# Editing a minibinder against a DUF1707 domain-containing protein

Target, a DUF1707 domain-containing protein or possibly one domain of it: MSNDLPDLRASHVDRDRVVDTLRVAAGDGRLDAEELDMRLERALSAKTLSELAELTTDLPSAPAAQGKDVLVVEQHGGKFVREGRWTVPARIELRTQECRVTLDFTHAVITSDVLRIETDMTHGKLVFVGSPDFTMDTDGLNLTYSKLKLRPKRTAAEPRLRVELVGKLLHAKVVERRK

Starting minibinder, 73 residues: GEEEEFFEEFKELMKRILKIWREPDDDSPEDIIEDVYPFYLYFRDKLKKKSDDDEFVERIAERLKKAIEEYLQ

Co-folded model of the target and the binder:
Amino acid sequence: MSNDLPDLRASHVDRDRVVDTLRVAAGDGRLDAEELDMRLERALSAKTLSELAELTTDLPSAPAAQGKDVLVVEQHGGKFVREGRWTVPARIELRTQECRVTLDFTHAVITSDVLRIETDMTHGKLVFVGSPDFTMDTDGLNLTYSKLKLRPKRTAAEPRLRVELVGKLLHAKVVERRK
Amino acid sequence: GEEEEFFEEFKELMKRILKIWREPDDDSPEDIIEDVYPFYLYFRDKLKKKSDDDEFVERIAERLKKAIEEYLQ
Repeated sequence: MSNDLPDLRASHVDRDRVVDTLRVAAGDGRLDAEELDMRLERALSAKTLSELAELTTDLPSAPAAQGKDVLVVEQHGGKFVREGRWTVPARIELRTQECRVTLDFTHAVITSDVLRIETDMTHGKLVFVGSPDFTMDTDGLNLTYSKLKLRPKRTAAEPRLRVELVGKLLHAKVVERRK
Repeated sequence: GEEEEFFEEFKELMKRILKIWREPDDDSPEDIIEDVYPFYLYFRDKLKKKSDDDEFVERIAERLKKAIEEYLQ
């Protein structure tokens, strides 16, 4: 076994995060246009997480940047809605009880190819709207007295978004609706 | 008694959750039955955990089904 293990390979999401960090840094005046272009080219050709990390080591990493990639919904009762021209994060964490959560993608800004939704939902409902060309991967869900009413998997070659649903559902319903 | 408290718990839970689950334009009668079935299973399994008496469990299960029918009216 070699002592020199290869780095983890970068995903599209990893690359997009670096690209966003670089563009913010340019907007803040930390990078000029020439350096921004150079680092963007390197980010698009990077194959490993180490190569991507090198591009942002001298730039600030704020807690809000990590918060921008994650939407956390912690709610008891009522409704939570995302609709209109909202930016879809890389990850959504649902920690809800007796809550109806609606994610309407009809006009959403989709900046990544994967959305991971981590559920801890009890006595509630999760509604997807406007997702005709999404793939929904539910293999990671632990269902307890819960129901999924989703469209069958599509065999589209390039879906707009791959949604990974994982976590736990107790007395919860997940449904996909047309607009 | 204890049995009546069990049925009141079932009815209250079912009503609260189905209000969250159902839409005015969502459901055929068959969809509504499918939505209610998980609540029936939860309470039946809860009952089986409390009692080894098969006759008692079966009687209470029939009461659960009847409560569901009353809700659907």

The site lay across target strands carrying the basic residues R100, K125, K147, K149, K173 and R177, and loops carrying E98, H123, Y145 and H171. The binder met it with two helices and their connecting loop. All structures and binding effects here were predicted, and none was measured experimentally.

## 1. D45L

D45, in binder helix 2, hydrogen-bonded to the target's Y145 and lay against it. With leucine, the modelled interaction became much weaker than in the starting design, and no reliable pose emerged. Leucine's side chain cannot hydrogen-bond, so this spot probably needed more than nonpolar contact.

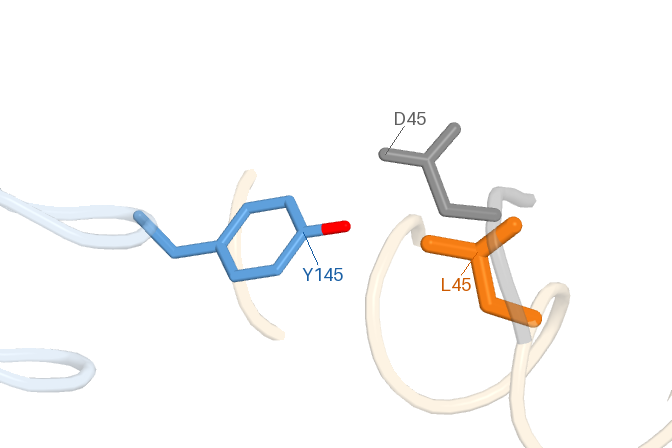
D45L beside target Y145, with the old side chain gray, the new one orange and target residues blue. In every panel, a dashed line is a polar contact in that particular model; only those that persist from model to model count as bonds in the text.

## 2. D31E

The binder's D31, in helix 2, formed a salt bridge with target K149. Glutamate strengthened the modelled interaction, and this variant became the running best. The bridge remained, and the extra methylene may have let the same charge reach the lysine more comfortably.

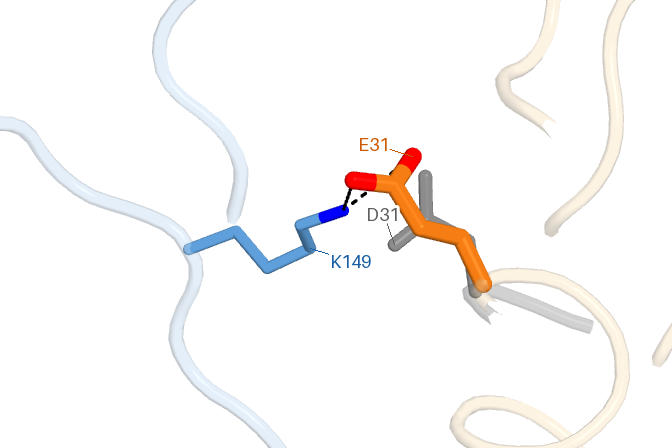
D31E with target K149.

## 3. E34R and D35S

In binder helix 2, E34 had a salt bridge and a backbone hydrogen bond with target K147, while D35 paired with K147 and K173. The modelled interaction weakened sharply, leaving the binder's placement uncertain. Reversing one negative charge and removing another probably suited these lysines poorly, though the edits were not separated.

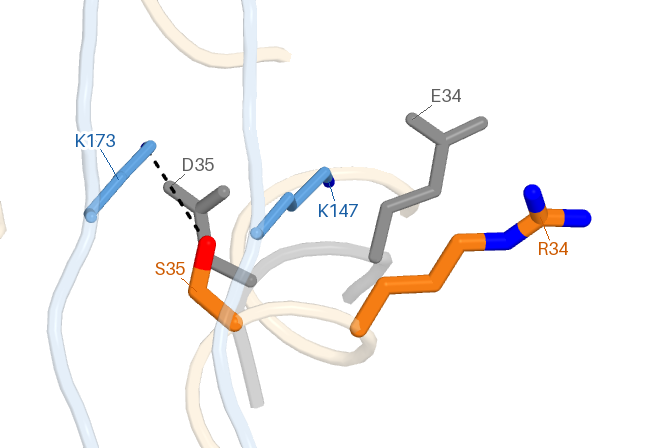
E34R and D35S with target K147 and K173.

## 4. R22G

R22, in the binder's loop, only grazed target R100 and K125. Glycine made the modelled interaction far weaker, with no dependable pose. Such faint contacts did not explain the loss, but glycine may have loosened the loop or the end of helix 1.

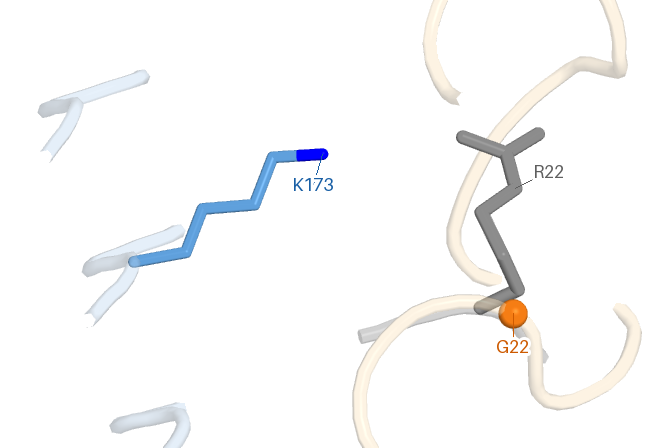
R22G with target K173.

## 5. L41N

Binder L41, in helix 2, rested against target Y145. The modelled interaction grew stronger, so L41N joined D31E in the running best.

N41 still touched Y145. Elsewhere, binder E31 gained packing against K149 and a salt bridge to K173, while binder I17 traded contact with H171 for E98. A small shift in seating may have been responsible.

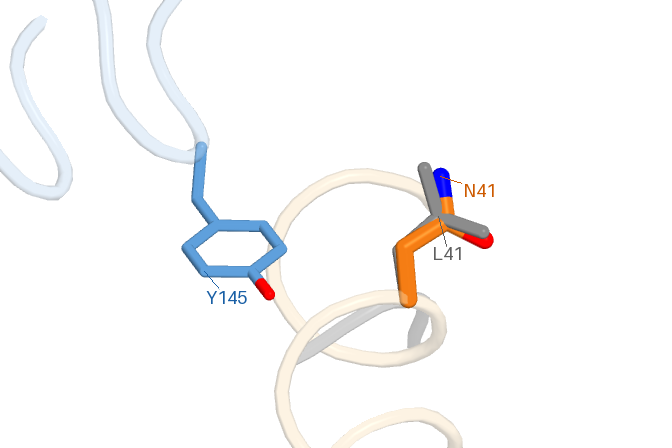
L41N beside target Y145.

## 6. R16Q and D26S

R16, in binder helix 1, lay against target E98 and formed a salt bridge with it, and D26 in the loop paired with target R177. Together these edits greatly weakened the modelled interaction, and no trustworthy pose was found. Each removed a complementary charge, so either or both could have mattered.

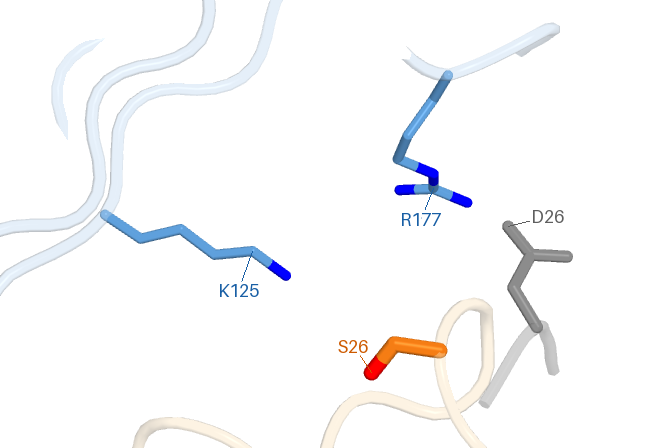
D26S with target K125 and R177, the variant overlaid on the earlier design's pose.

## 7. W21F

W21, in binder helix 1, lay against target H171, A172 and K173, and made hydrogen bonds involving the backbone with G124 and K125. Phenylalanine left a much weaker modelled interaction and no settled pose. An aromatic ring alone was apparently insufficient, perhaps because phenylalanine is smaller and lacks the indole NH that can donate to G124's backbone.

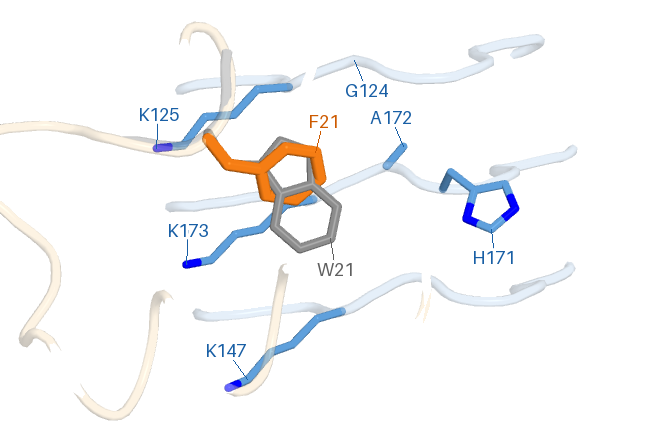
W21F among target G124, K125, K147, H171, A172 and K173.

## 8. E31M and F39V

On binder helix 2, E31 lay along target K149 and paired with both K149 and K173, while F39 touched target H171. The modelled interaction came out far weaker.

M31 merely brushed K149, and V39 had no lasting target contact. Binder R16 and I17 also lost their packing against E98, and P38 against K147. Losing the charge, the ring or both may have unsettled the wider interface.

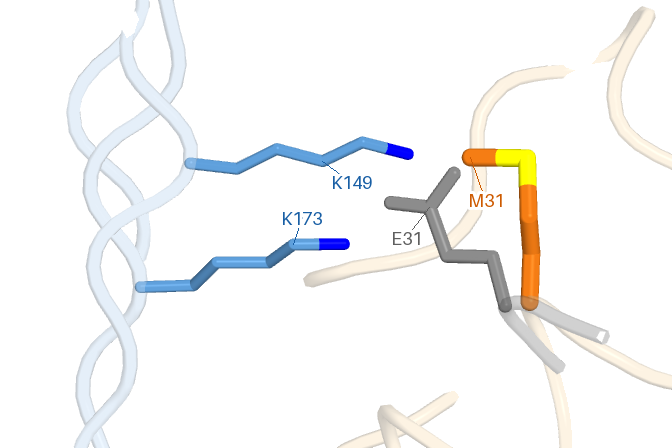
E31M with target K149 and K173.

## 9. I17Y

The binder's I17, in helix 1, sat against target E98 and H123. Tyrosine weakened the modelled interaction severely, and the binder could not be placed reliably. The large ring probably crowded a space suited to a compact aliphatic side chain.

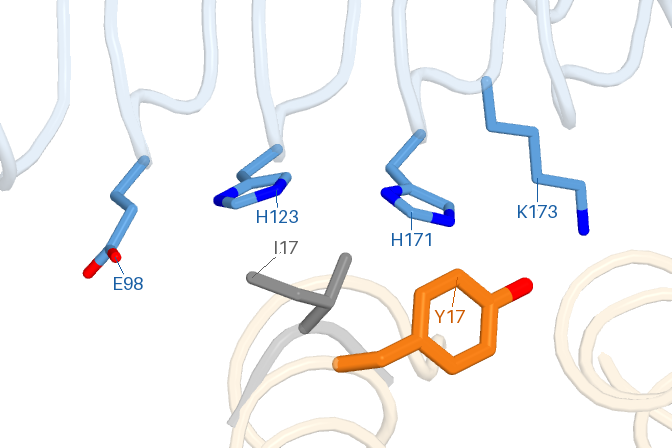
I17Y with target E98, H123, H171 and K173, overlaid on the earlier design's pose.

## 10. W21D

Binder W21 still linked the target's G124 and K125 to the stretch from H171 to K173. With aspartate, the modelled interaction was far weaker and no convincing pose remained. Nearby lysines evidently did not make an acid a good substitute. Like phenylalanine, aspartate lacks the indole's breadth and hydrogen-bond donor, a plausible reason for both results.

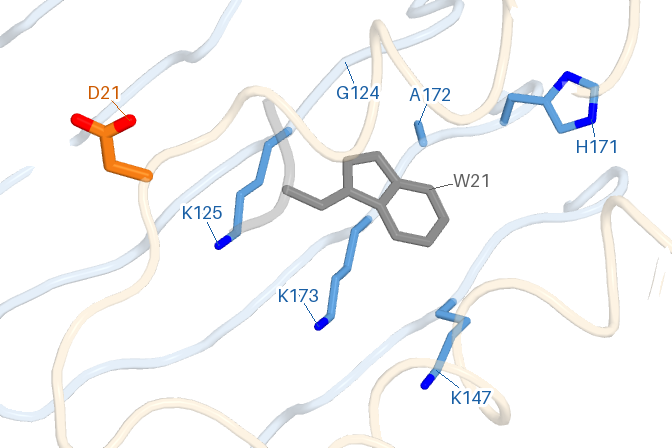
W21D with target G124, K125, K147, H171, A172 and K173, overlaid on the earlier design's pose.

## 11. D26A and E31S

D26 in the binder's loop paired with target R177, and E31 in helix 2 with target K149 and K173. Replacing both made the modelled interaction weaker.

Neither new residue kept a steady hold on the target, although binder E34 gained a backbone hydrogen bond to K147. The missing salt bridges were the likely cost. Both positions also lost their charge in variants 6 and 8, so the steeper losses there may have owed something to R16Q and F39V.

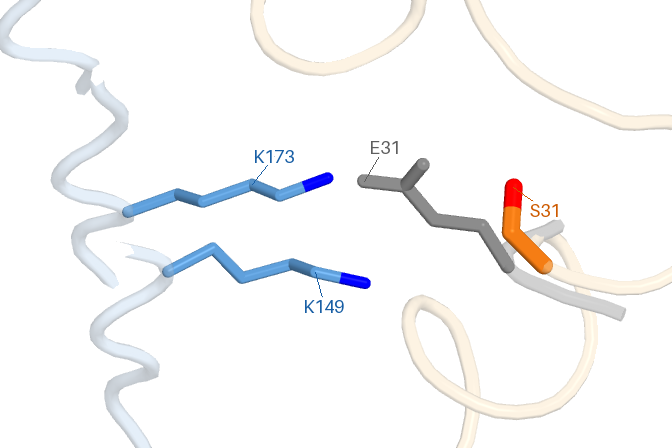
E31S with target K149 and K173.

## 12. D35G

Binder D35, in helix 2, formed salt bridges with target K147 and K173. This edit alone made the modelled interaction much weaker, with no reliable placement. The lost charge fitted variant 3 as well, though glycine may also have destabilized the helix.

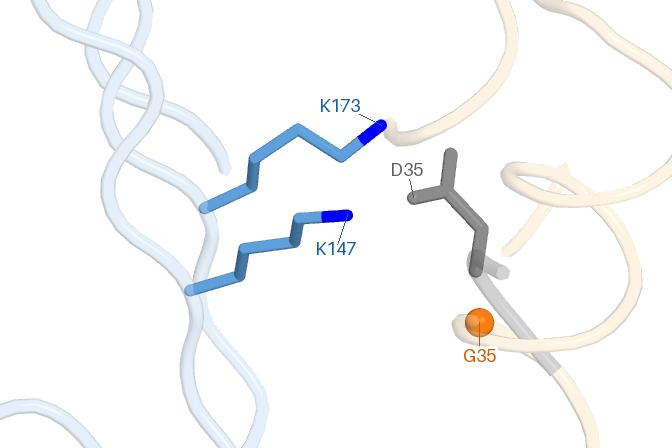
D35G with target K147 and K173.

## 13. L13H

L13, in binder helix 1, lightly brushed target H123 and H171. Histidine brought a large weakening of the modelled interaction.

H13 only skimmed H123. Across the binder, E31 lost its K149 packing and K173 bridge, and P38 lost its K147 packing. A polar ring may have disturbed how the helices sat together, which would account for such distant effects.

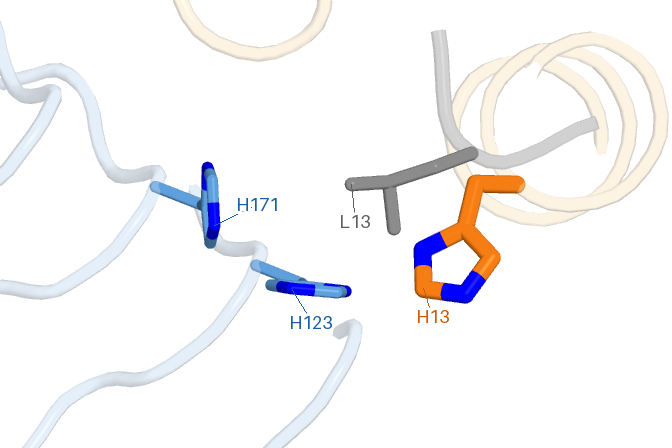
L13H with target H123 and H171.

## 14. I17V and D25E

I17 in binder helix 1 touched target E98 and H123, whereas D25 in the loop had no consistent target contact. The modelled interaction got stronger, and both edits were carried into the running best.

V17 kept only the H123 contact, and E25 made no steady contact, so the contacts did not explain the gain. A compact valine was consistent with the crowding inferred for tyrosine, but neither edit could be credited alone.

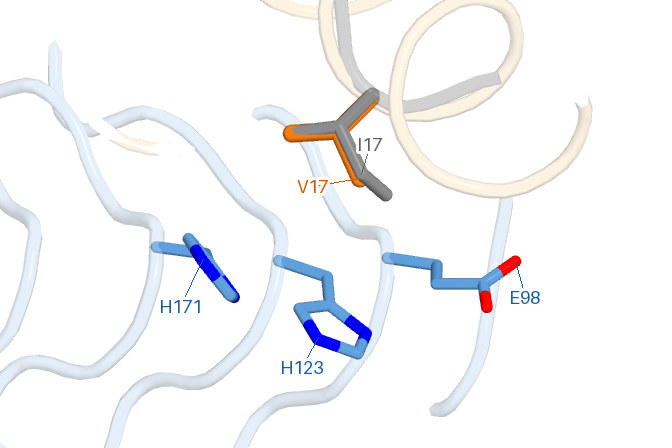
I17V with target E98, H123 and H171.

## 15. I20M

Binder I20, in helix 1, nestled against target E98, R100 and G124, with a backbone hydrogen bond to R100. The modelled interaction became far weaker with methionine.

M20 touched E98 and C99 but no longer R100 or G124. Binder R16 lost its packing against E98, and P38 against K147. The longer, unbranched chain probably fitted differently and pulled the backbone away from R100.

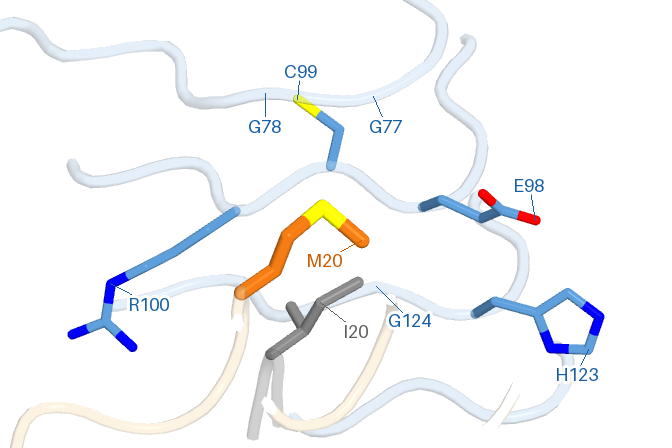
I20M with target G77, G78, E98, C99, R100, H123 and G124.

## What this target wants from a binder

The best design overall was variant 14, carrying I17V, D25E, D31E and L41N. Its modelled interaction was much stronger than the starting design's, and its interface was predicted with confidence.

Final sequence: GEEEEFFEEFKELMKRVLKIWREPEDDSPEEIIEDVYPFYNYFRDKLKKKSDDDEFVERIAERLKKAIEEYLQ

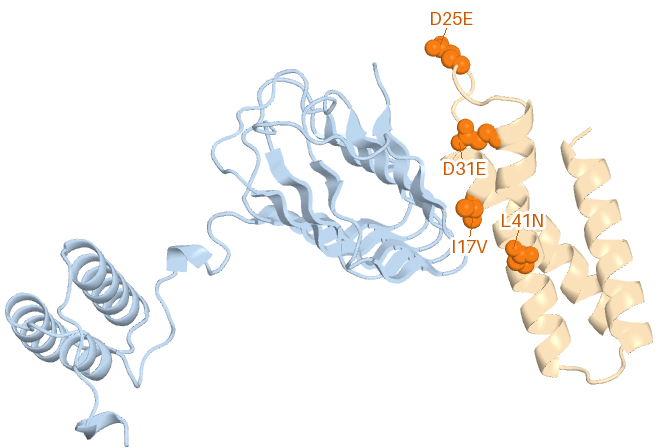
The final complex, with the target pale blue, the binder pale orange and side chains that differ from the start as orange spheres.

On binder helix 1, the predictions favored tryptophan at 21 against target G124, K125 and H171 to K173, and branched isoleucine at 20 against E98, R100 and G124. Beside target H123, they favored leucine at 13 and a compact aliphatic residue at 17. Binder R16 supplied a positive partner for E98, though it was never edited alone.

The target's basic surface was best matched by acids: binder E31, E34 and D35 faced K173 and K147, with E31 also lying along K149. Binder E23, never edited, paired with R100, K125 and R177. Around target Y145, the predictions favored polar N41 and hydrogen-bonding D45, while binder P38, F39 and Y42 covered the Y145 and H171 patch.

The predictions argued against stripping the acids from helix 2, replacing W21, putting tyrosine at 17 or methionine at 20, and introducing glycine at 22 or 35. Light contact was no sign that a position could be changed freely, as L13 and R22 showed.